# Mutating a minibinder against an Anaerococcus phosphoesterase

The target is a phosphoesterase from Anaerococcus, or possibly one domain of it.

Target sequence: MKVLVVSDTHGYVDDVLKFLNTNKVNLIIHAGDFSEDALKIKSISGIKTLRVKGNNDYLDNTSPDQRIINIYNHRILLVHGHKENVYYSKNSLIDKAIENECEMVIFGHTHTYCEDYDENFNIILLNPGSVSLPRDMIKSMAMIEINDYIKIKKICIN

Starting binder: MTRRERRRRAALRRAARYARRSGPEAFRRYVEARRERRRAGLPEGYESVTGDPEDLYDPAAEEEFDRRLEELARRAEAGEPLRAA

Predicted structure:
Amino acid sequence: MKVLVVSDTHGYVDDVLKFLNTNKVNLIIHAGDFSEDALKIKSISGIKTLRVKGNNDYLDNTSPDQRIINIYNHRILLVHGHKENVYYSKNSLIDKAIENECEMVIFGHTHTYCEDYDENFNIILLNPGSVSLPRDMIKSMAMIEINDYIKIKKICIN
Amino acid sequence: MTRRERRRRAALRRAARYARRSGPEAFRRYVEARRERRRAGLPEGYESVTGDPEDLYDPAAEEEFDRRLEELARRAEAGEPLRAA
Repeated sequence: MKVLVVSDTHGYVDDVLKFLNTNKVNLIIHAGDFSEDALKIKSISGIKTLRVKGNNDYLDNTSPDQRIINIYNHRILLVHGHKENVYYSKNSLIDKAIENECEMVIFGHTHTYCEDYDENFNIILLNPGSVSLPRDMIKSMAMIEINDYIKIKKICIN
Repeated sequence: MTRRERRRRAALRRAARYARRSGPEAFRRYVEARRERRRAGLPEGYESVTGDPEDLYDPAAEEEFDRRLEELARRAEAGEPLRAA
């Protein structure tokens, strides 16, 4: 199963849609800011899209603050990261992952690509960065390929 | 071993590590807080994507995990060695 992971699109979805015109995926995950952008991507692409609220989505009454996503019994926590204070530490993400039996956390908020592994608890941490407003100078997304294992690929937009 | 069994065993190992690091009182609070949230119903945003029955929310499986966490909490409080099955 191929999953496109995006976050912090802030109203700019054209590069996501351009990528989807030439790359087949089964699922899109949007980690918030703006959750409305996820609806636009779903409407135009026709691809199943899962979304959460970001810190700028406070008027959105339809998206949850978190999701627990099961793909072939890989359990994945999806949050934006603003309520988990991810600028300070990853501790709240790890605690929530343990609480929900998740082996992976997908988050956003920082506009910085992160692919990390917490060796203490064997939890994968992924932030796809921002496709539109990167704070690490590179517009990015991530592709996850899920079968018996989770494989992650960074996608850079130029 | 099934994918569900593999995931469950990994999750219990994580919980045991957390109990050893946090101590018995903090782990008890953690277990009770999780149990209370689960009693409030299906976790917000729970999603099965593949149509695989093992990916569906299973209340009985979640209750069994709570029983395993309770056992870990009792062992931590008793000063017993903590190992996930």

The 85-residue binder sets its arginine-rich first helix against the target's Asn73, Glu101 and Phe121, and its second helix against Ile98 and Glu99. A short strand pairs with the target's strand at Ile68 and Asn70, while the third helix reaches Arg75 and Glu101.

All structures and binding effects described here are computed, not measured. Each step mutates the parent sequence, meaning the best design so far.

## Step 1: Arg3 to Lys, Arg14 to Glu, Glu47 to Leu, Asp52 to Pro

The binder's Arg3 and Glu47 form salt bridges with the target's Asp148 and Arg67, respectively. Arg14 lies against target Glu103, Phe121 and Ile123, and Asp52 grazes target Tyr72.

Predicted binding is greatly reduced, so the parent sequence stays. No reliable binding pose emerges. Reversing a charge beside Glu103 and removing the partner of Arg67 are plausible causes, but the mutations cannot be judged separately.

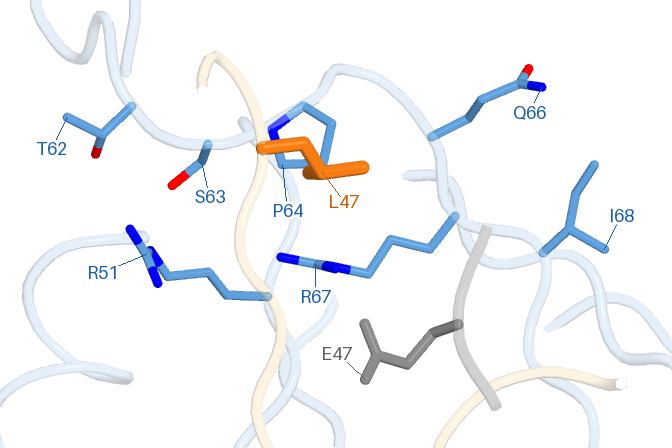
Glu47 to Leu, overlaid on the parent's pose near target Arg67 and Ile68, with the old side chain gray, the new one orange and target residues blue. Throughout, dashed lines are the polar contacts of just the one model drawn; the text counts only contacts that most of the models share.

## Step 2: Tyr18 to Leu

Tyr18, in the binder's first helix, rests against the target's Ile98 and Phe121.

The mutation is predicted to be harmless but brings no gain, and is not kept. Leucine loses Ile98 yet still meets Phe121, which may be enough nonpolar contact here.

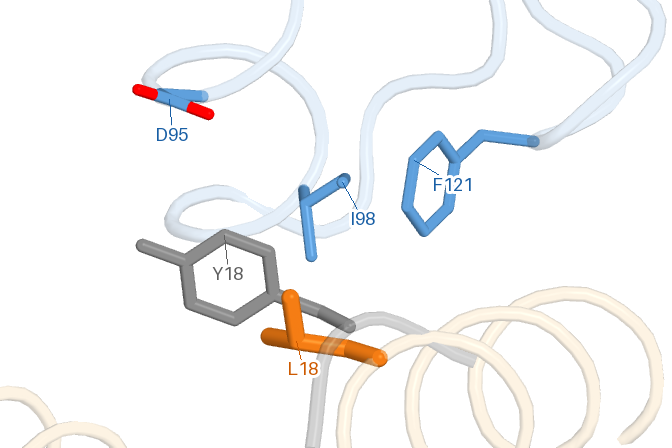
Tyr18 to Leu beside target Asp95, Ile98 and Phe121.

## Step 3: Glu63 to Asp

Glu63 sits in the binder's third helix without lasting contact with the target.

Predicted binding is essentially unchanged, and the parent sequence stands. Aspartate also stays off the interface and preserves the charge, which probably explains the tolerance.

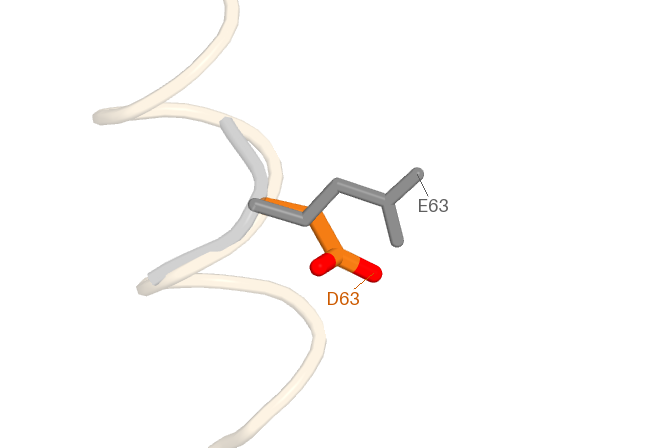
Glu63 to Asp, with no target residue close enough to draw.

## Step 4: Arg14 to Lys

Besides touching the target's Glu103, Phe121 and Ile123, the binder's Arg14 hydrogen-bonds to the backbone of Phe121 and Asn122.

This mutation is expected to reduce affinity and is discarded. The variant has no dependable pose. Since lysine is also positive, charge alone seems insufficient: arginine's flat guanidinium group offers hydrogen bonds and a contact surface that neither lysine nor glutamate reproduces.

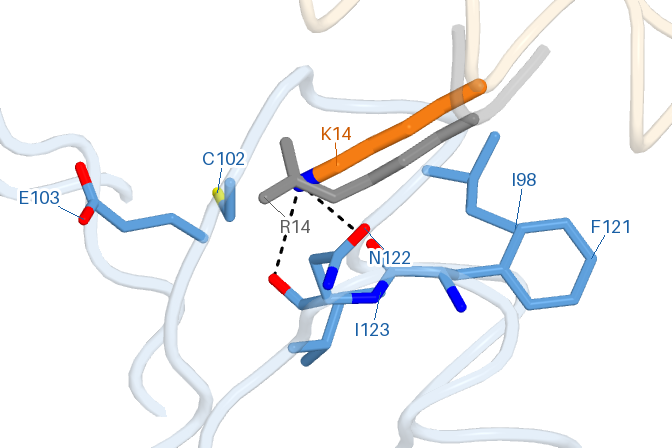
Arg14 to Lys near target Glu103, Phe121, Asn122 and Ile123.

## Step 5: Arg3 to Leu, Ala11 to Leu, Tyr46 to Phe, Glu54 to Leu

Binder Arg3 pairs with target Asp148, and Ala11 touches Glu101. On the binder's strand, Tyr46 covers target Ile68 and hydrogen-bonds to Asn70 and Arg75. Glu54's backbone bonds to target Asn73.

Together the mutations leave predicted binding about the same, and none is retained. The new leucines make no steady contact, while Phe46 lies against Ile68 and Asn70 without the former hydrogen bonds. Binder Arg7 and Arg8 lose their salt bridges to Glu101, but Arg14 and Arg37 gain bonds to the target's backbone, perhaps compensating.

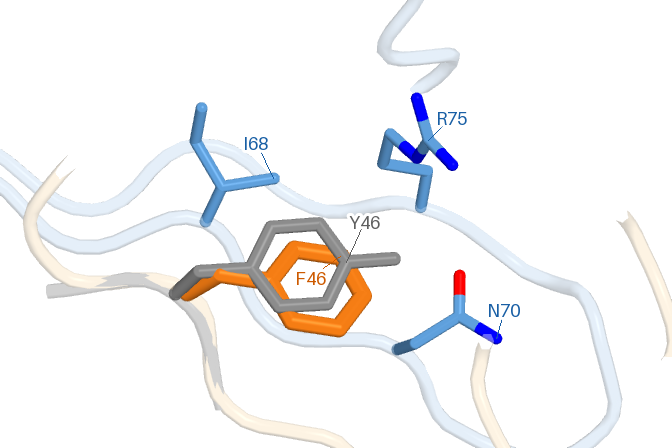
Tyr46 to Phe beside target Ile68, Asn70 and Arg75.

## Step 6: Arg37 to Trp

From the second helix, the binder's Arg37 forms a salt bridge with the target's Glu99.

The modelled interaction gets weaker, so arginine stays. Tryptophan only brushes target Gln66 and Asn100, and binder Val49 loses its backbone bond to Asn70. A bulky neutral ring is probably a poor substitute for a charge partner on this polar surface.

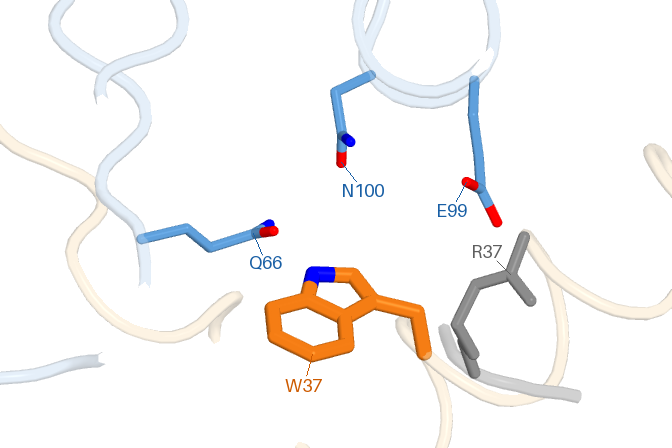
Arg37 to Trp near target Gln66, Glu99 and Asn100.

## Step 7: Ser48 to Asn, Val49 to Ile, Leu56 to Ala, Phe65 to Tyr

The binder's Ser48 grazes target Asn70, and Val49, just past the strand, sits against Met1, Leu27 and Ile71. Binder Leu56 has no regular partner, while Phe65, in the third helix, touches target Glu101.

The modelled interface improves, and this variant becomes the parent sequence. Ile49 keeps valine's contacts and extends to target Leu50 and Ile69. Tyr65 adds a hydrogen bond to the backbone of Ile98, whereas Asn48 and Ala56 remain peripheral. Fuller hydrophobic packing and the new hydroxyl are both plausible contributors, though neither is tested alone.

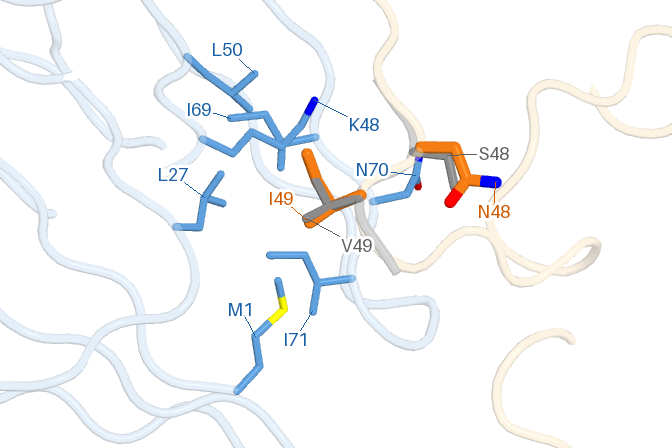
Val49 to Ile and Ser48 to Asn among target Met1, Leu27, Leu50, Ile69, Asn70 and Ile71.

## Step 8: Glu47 to Phe

Binder Glu47 now forms salt bridges with the target's Lys48 and Arg67, and its backbone pairs with Ile68 and Asn70.

The mutation is predicted to be harmful and is dropped. Phenylalanine touches Ile68, Asn70 and Arg75, but both the salt bridges and this residue's backbone pairing disappear. As with leucine in step 1, a nonpolar side chain seems ill suited to this basic patch.

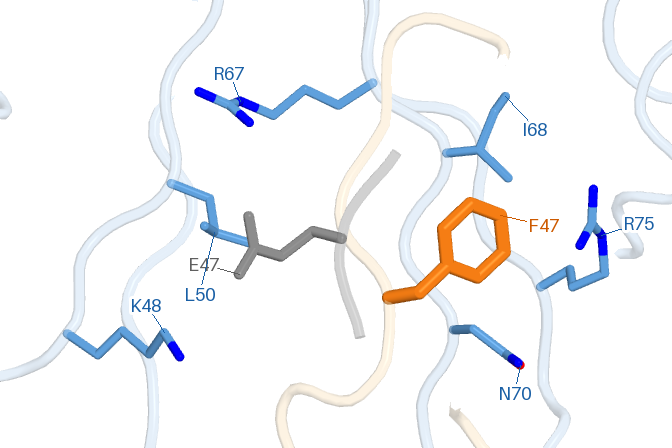
Glu47 to Phe near target Lys48, Arg67, Ile68, Asn70 and Arg75.

## Step 9: Ala11 to Thr

Ala11, in the binder's first helix, lies against the target's Glu101.

Predicted binding falls sharply, and alanine is retained. Threonine still touches Glu101, but binder Arg34 loses its bond to Glu99's backbone and Tyr18 leaves Asp95. Size alone is an unlikely cause, since leucine is tolerated among the mutations of step 5. Threonine's branching next to the backbone may instead disturb the helix.

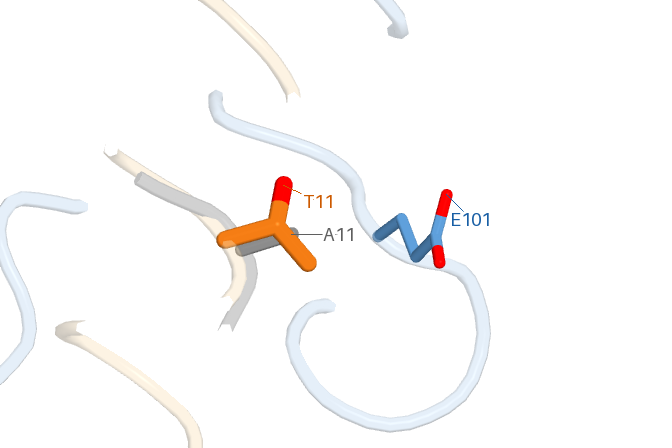
Ala11 to Thr beside target Glu101.

## Step 10: Ala85 to Pro

Ala85 is the binder's last residue and has no sustained target contact.

This mutation is expected to enhance affinity, and it joins the parent sequence. Proline also stays clear of the target. Elsewhere, binder Tyr18 gains a hydrogen bond to Asp95, and Asp55's backbone bonds to Asn70. The contacts do not explain how the chain's end would cause this.

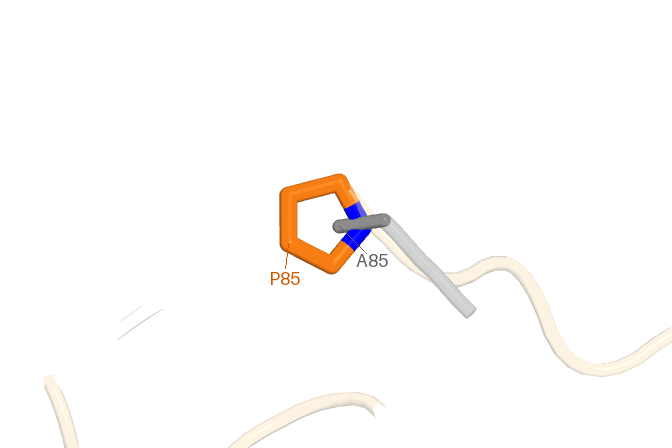
Ala85 to Pro, with no target residue within drawing range.

## Step 11: Glu25 to Ala

Glu25 belongs to the binder's second helix and does not engage the target.

With predicted binding effectively unchanged, the parent sequence remains. Alanine likewise makes no contact, and its compatibility with helices probably makes it an easy substitution.

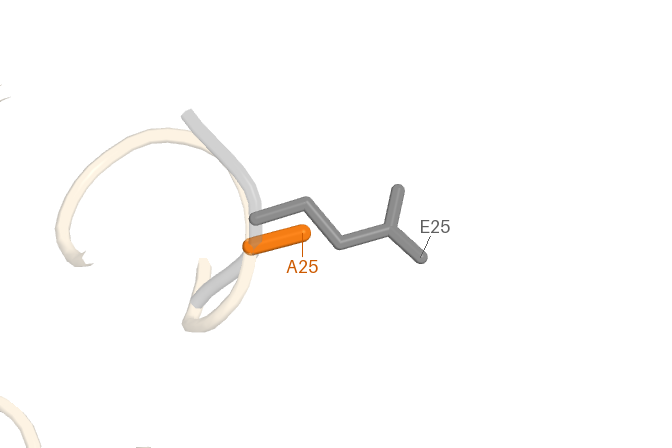
Glu25 to Ala, with no target residue near enough to show.

## Step 12: Ser22 to Asp

Ser22, late in the binder's first helix, has no stable target partner.

The modelled interface deteriorates, and the mutation is set aside. Aspartate makes no contact itself, but binder Tyr18 and Tyr30 both lose hydrogen bonds to target Asp95. The added negative charge may be unfavorable near that acidic region, or may unsettle the end of the helix.

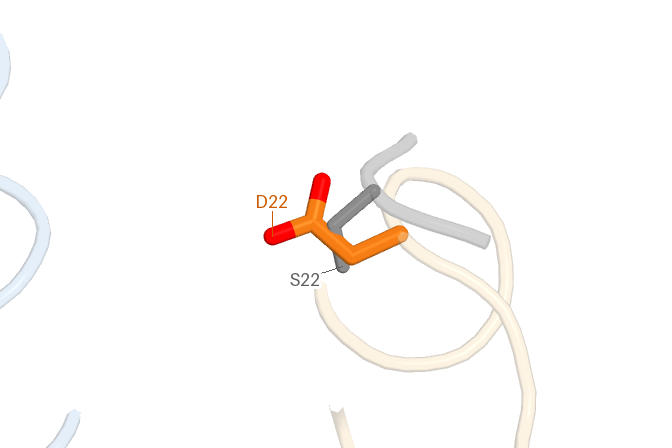
Ser22 to Asp, with no target residue close enough to appear.

## Step 13: Arg34 to Gly, Gly45 to Val, Ile49 to Leu, Thr50 to Ile

Binder Arg34 hydrogen-bonds to the backbone of target Glu99, and Gly45 skims Gln66, Arg67 and Ile68. Ile49 occupies the patch around target Met1, Leu27, Leu50 and Ile71, while Thr50 touches Ile71 and Tyr72.

The modelled interaction gets much weaker, and the variant is abandoned. Gly34 and Ile50 have no steady partners, Val45 remains marginal, and Leu49 keeps only Ile71. Lost hydrophobic packing and a helix loosened by glycine could both contribute, but no single mutation can be blamed.

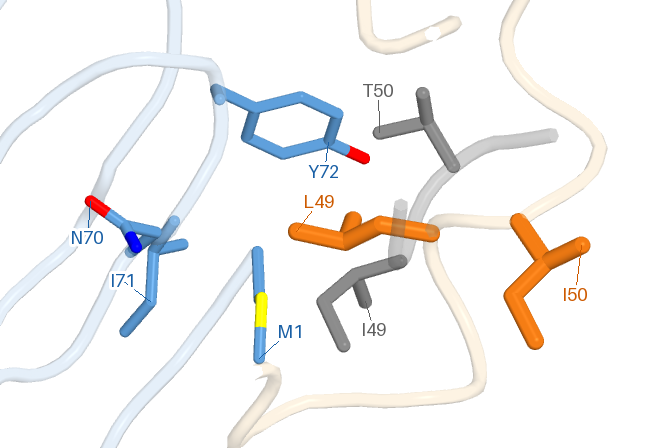
Ile49 to Leu and Thr50 to Ile near target Met1, Ile71 and Tyr72, with the old binder overlaid on the new pose.

## Step 14: Tyr30 to Leu

Tyr30, in the binder's second helix, lies against the target's Asp95 and Glu99 and hydrogen-bonds to their backbone.

The mutation is predicted to be helpful and is carried forward. Leucine gives up those bonds but keeps both neighbors and adds Ile98. Binder Arg17 gains a hydrogen bond to the backbone of Glu119 and Arg21 one to Asn120, although Arg14 lets go of Phe121. The smaller nonpolar side chain may let the helices settle more closely on the target.

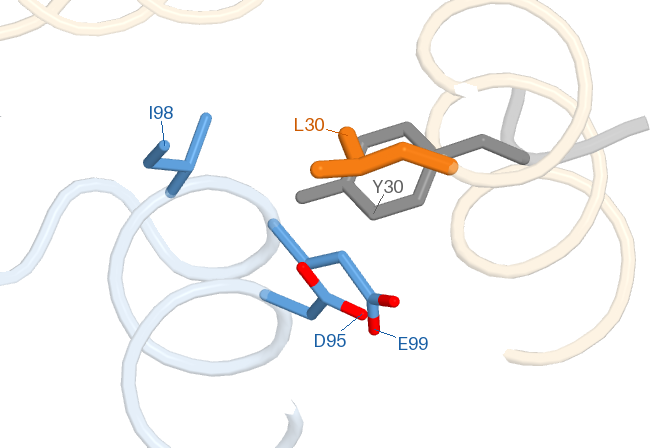
Tyr30 to Leu against target Asp95, Ile98 and Glu99.

## Step 15: Thr50 to Phe

Thr50, in the loop after the binder's strand, now touches only the target's Tyr72.

Predicted binding is reduced, so threonine stays. Phenylalanine lies against target Met1 and Ile71 instead, while binder Ile49 loses Met1 and its backbone bond to Asn70. The ring probably competes with its neighbor for the same surface.

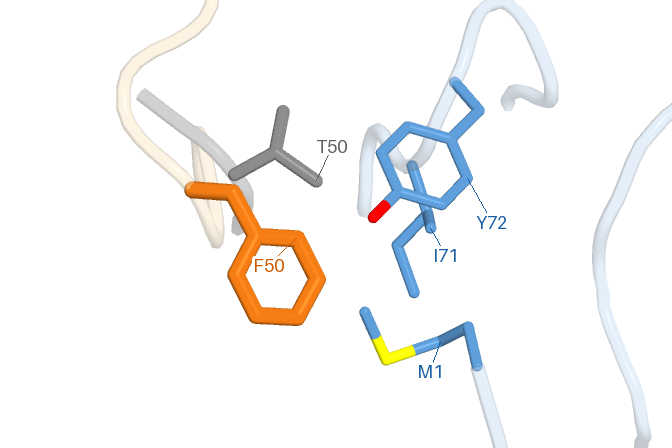
Thr50 to Phe near target Met1, Ile71 and Tyr72.

## What the target wants from a binder

The best design comes from step 14 and has far better predicted binding than the start. It carries Tyr30 to Leu, Ser48 to Asn, Val49 to Ile, Leu56 to Ala, Phe65 to Tyr and Ala85 to Pro.

Final binder: MTRRERRRRAALRRAARYARRSGPEAFRRLVEARRERRRAGLPEGYENITGDPEDAYDPAAEEEYDRRLEELARRAEAGEPLRAP

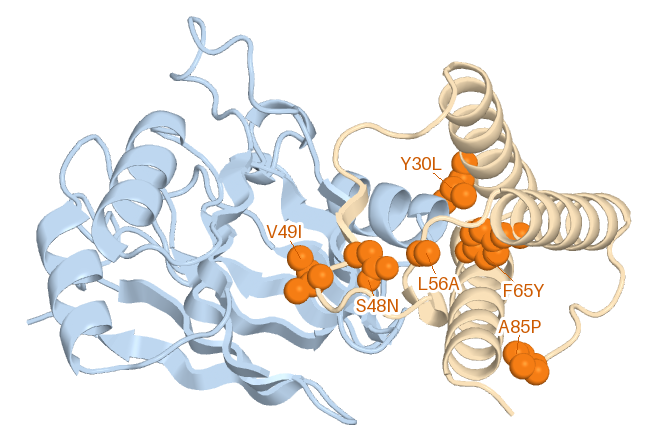
The final complex, with the target pale blue, the binder pale orange and side chains that differ from the start as orange spheres.

The predictions favor arginine at binder position 14, beside the target's Glu103 and Asn122, and complementary charges elsewhere: Arg37 for target Glu99, and Glu47 for target Arg67 on a strand that keeps its backbone pairing. Leucine at binder position 30 suits the surface around target Ile98. Isoleucine at 49, in the patch of target Met1, Leu27 and Ile71, and tyrosine at 65, bonding to Ile98's backbone, also appear suitable, though they arrive together. Proline at 85 is favored for unclear reasons.

The predictions argue against trading the salt bridges at binder positions 37 and 47 for aromatic rings, crowding Ile49 with a large residue at 50, or placing threonine at 11 or aspartate at 22.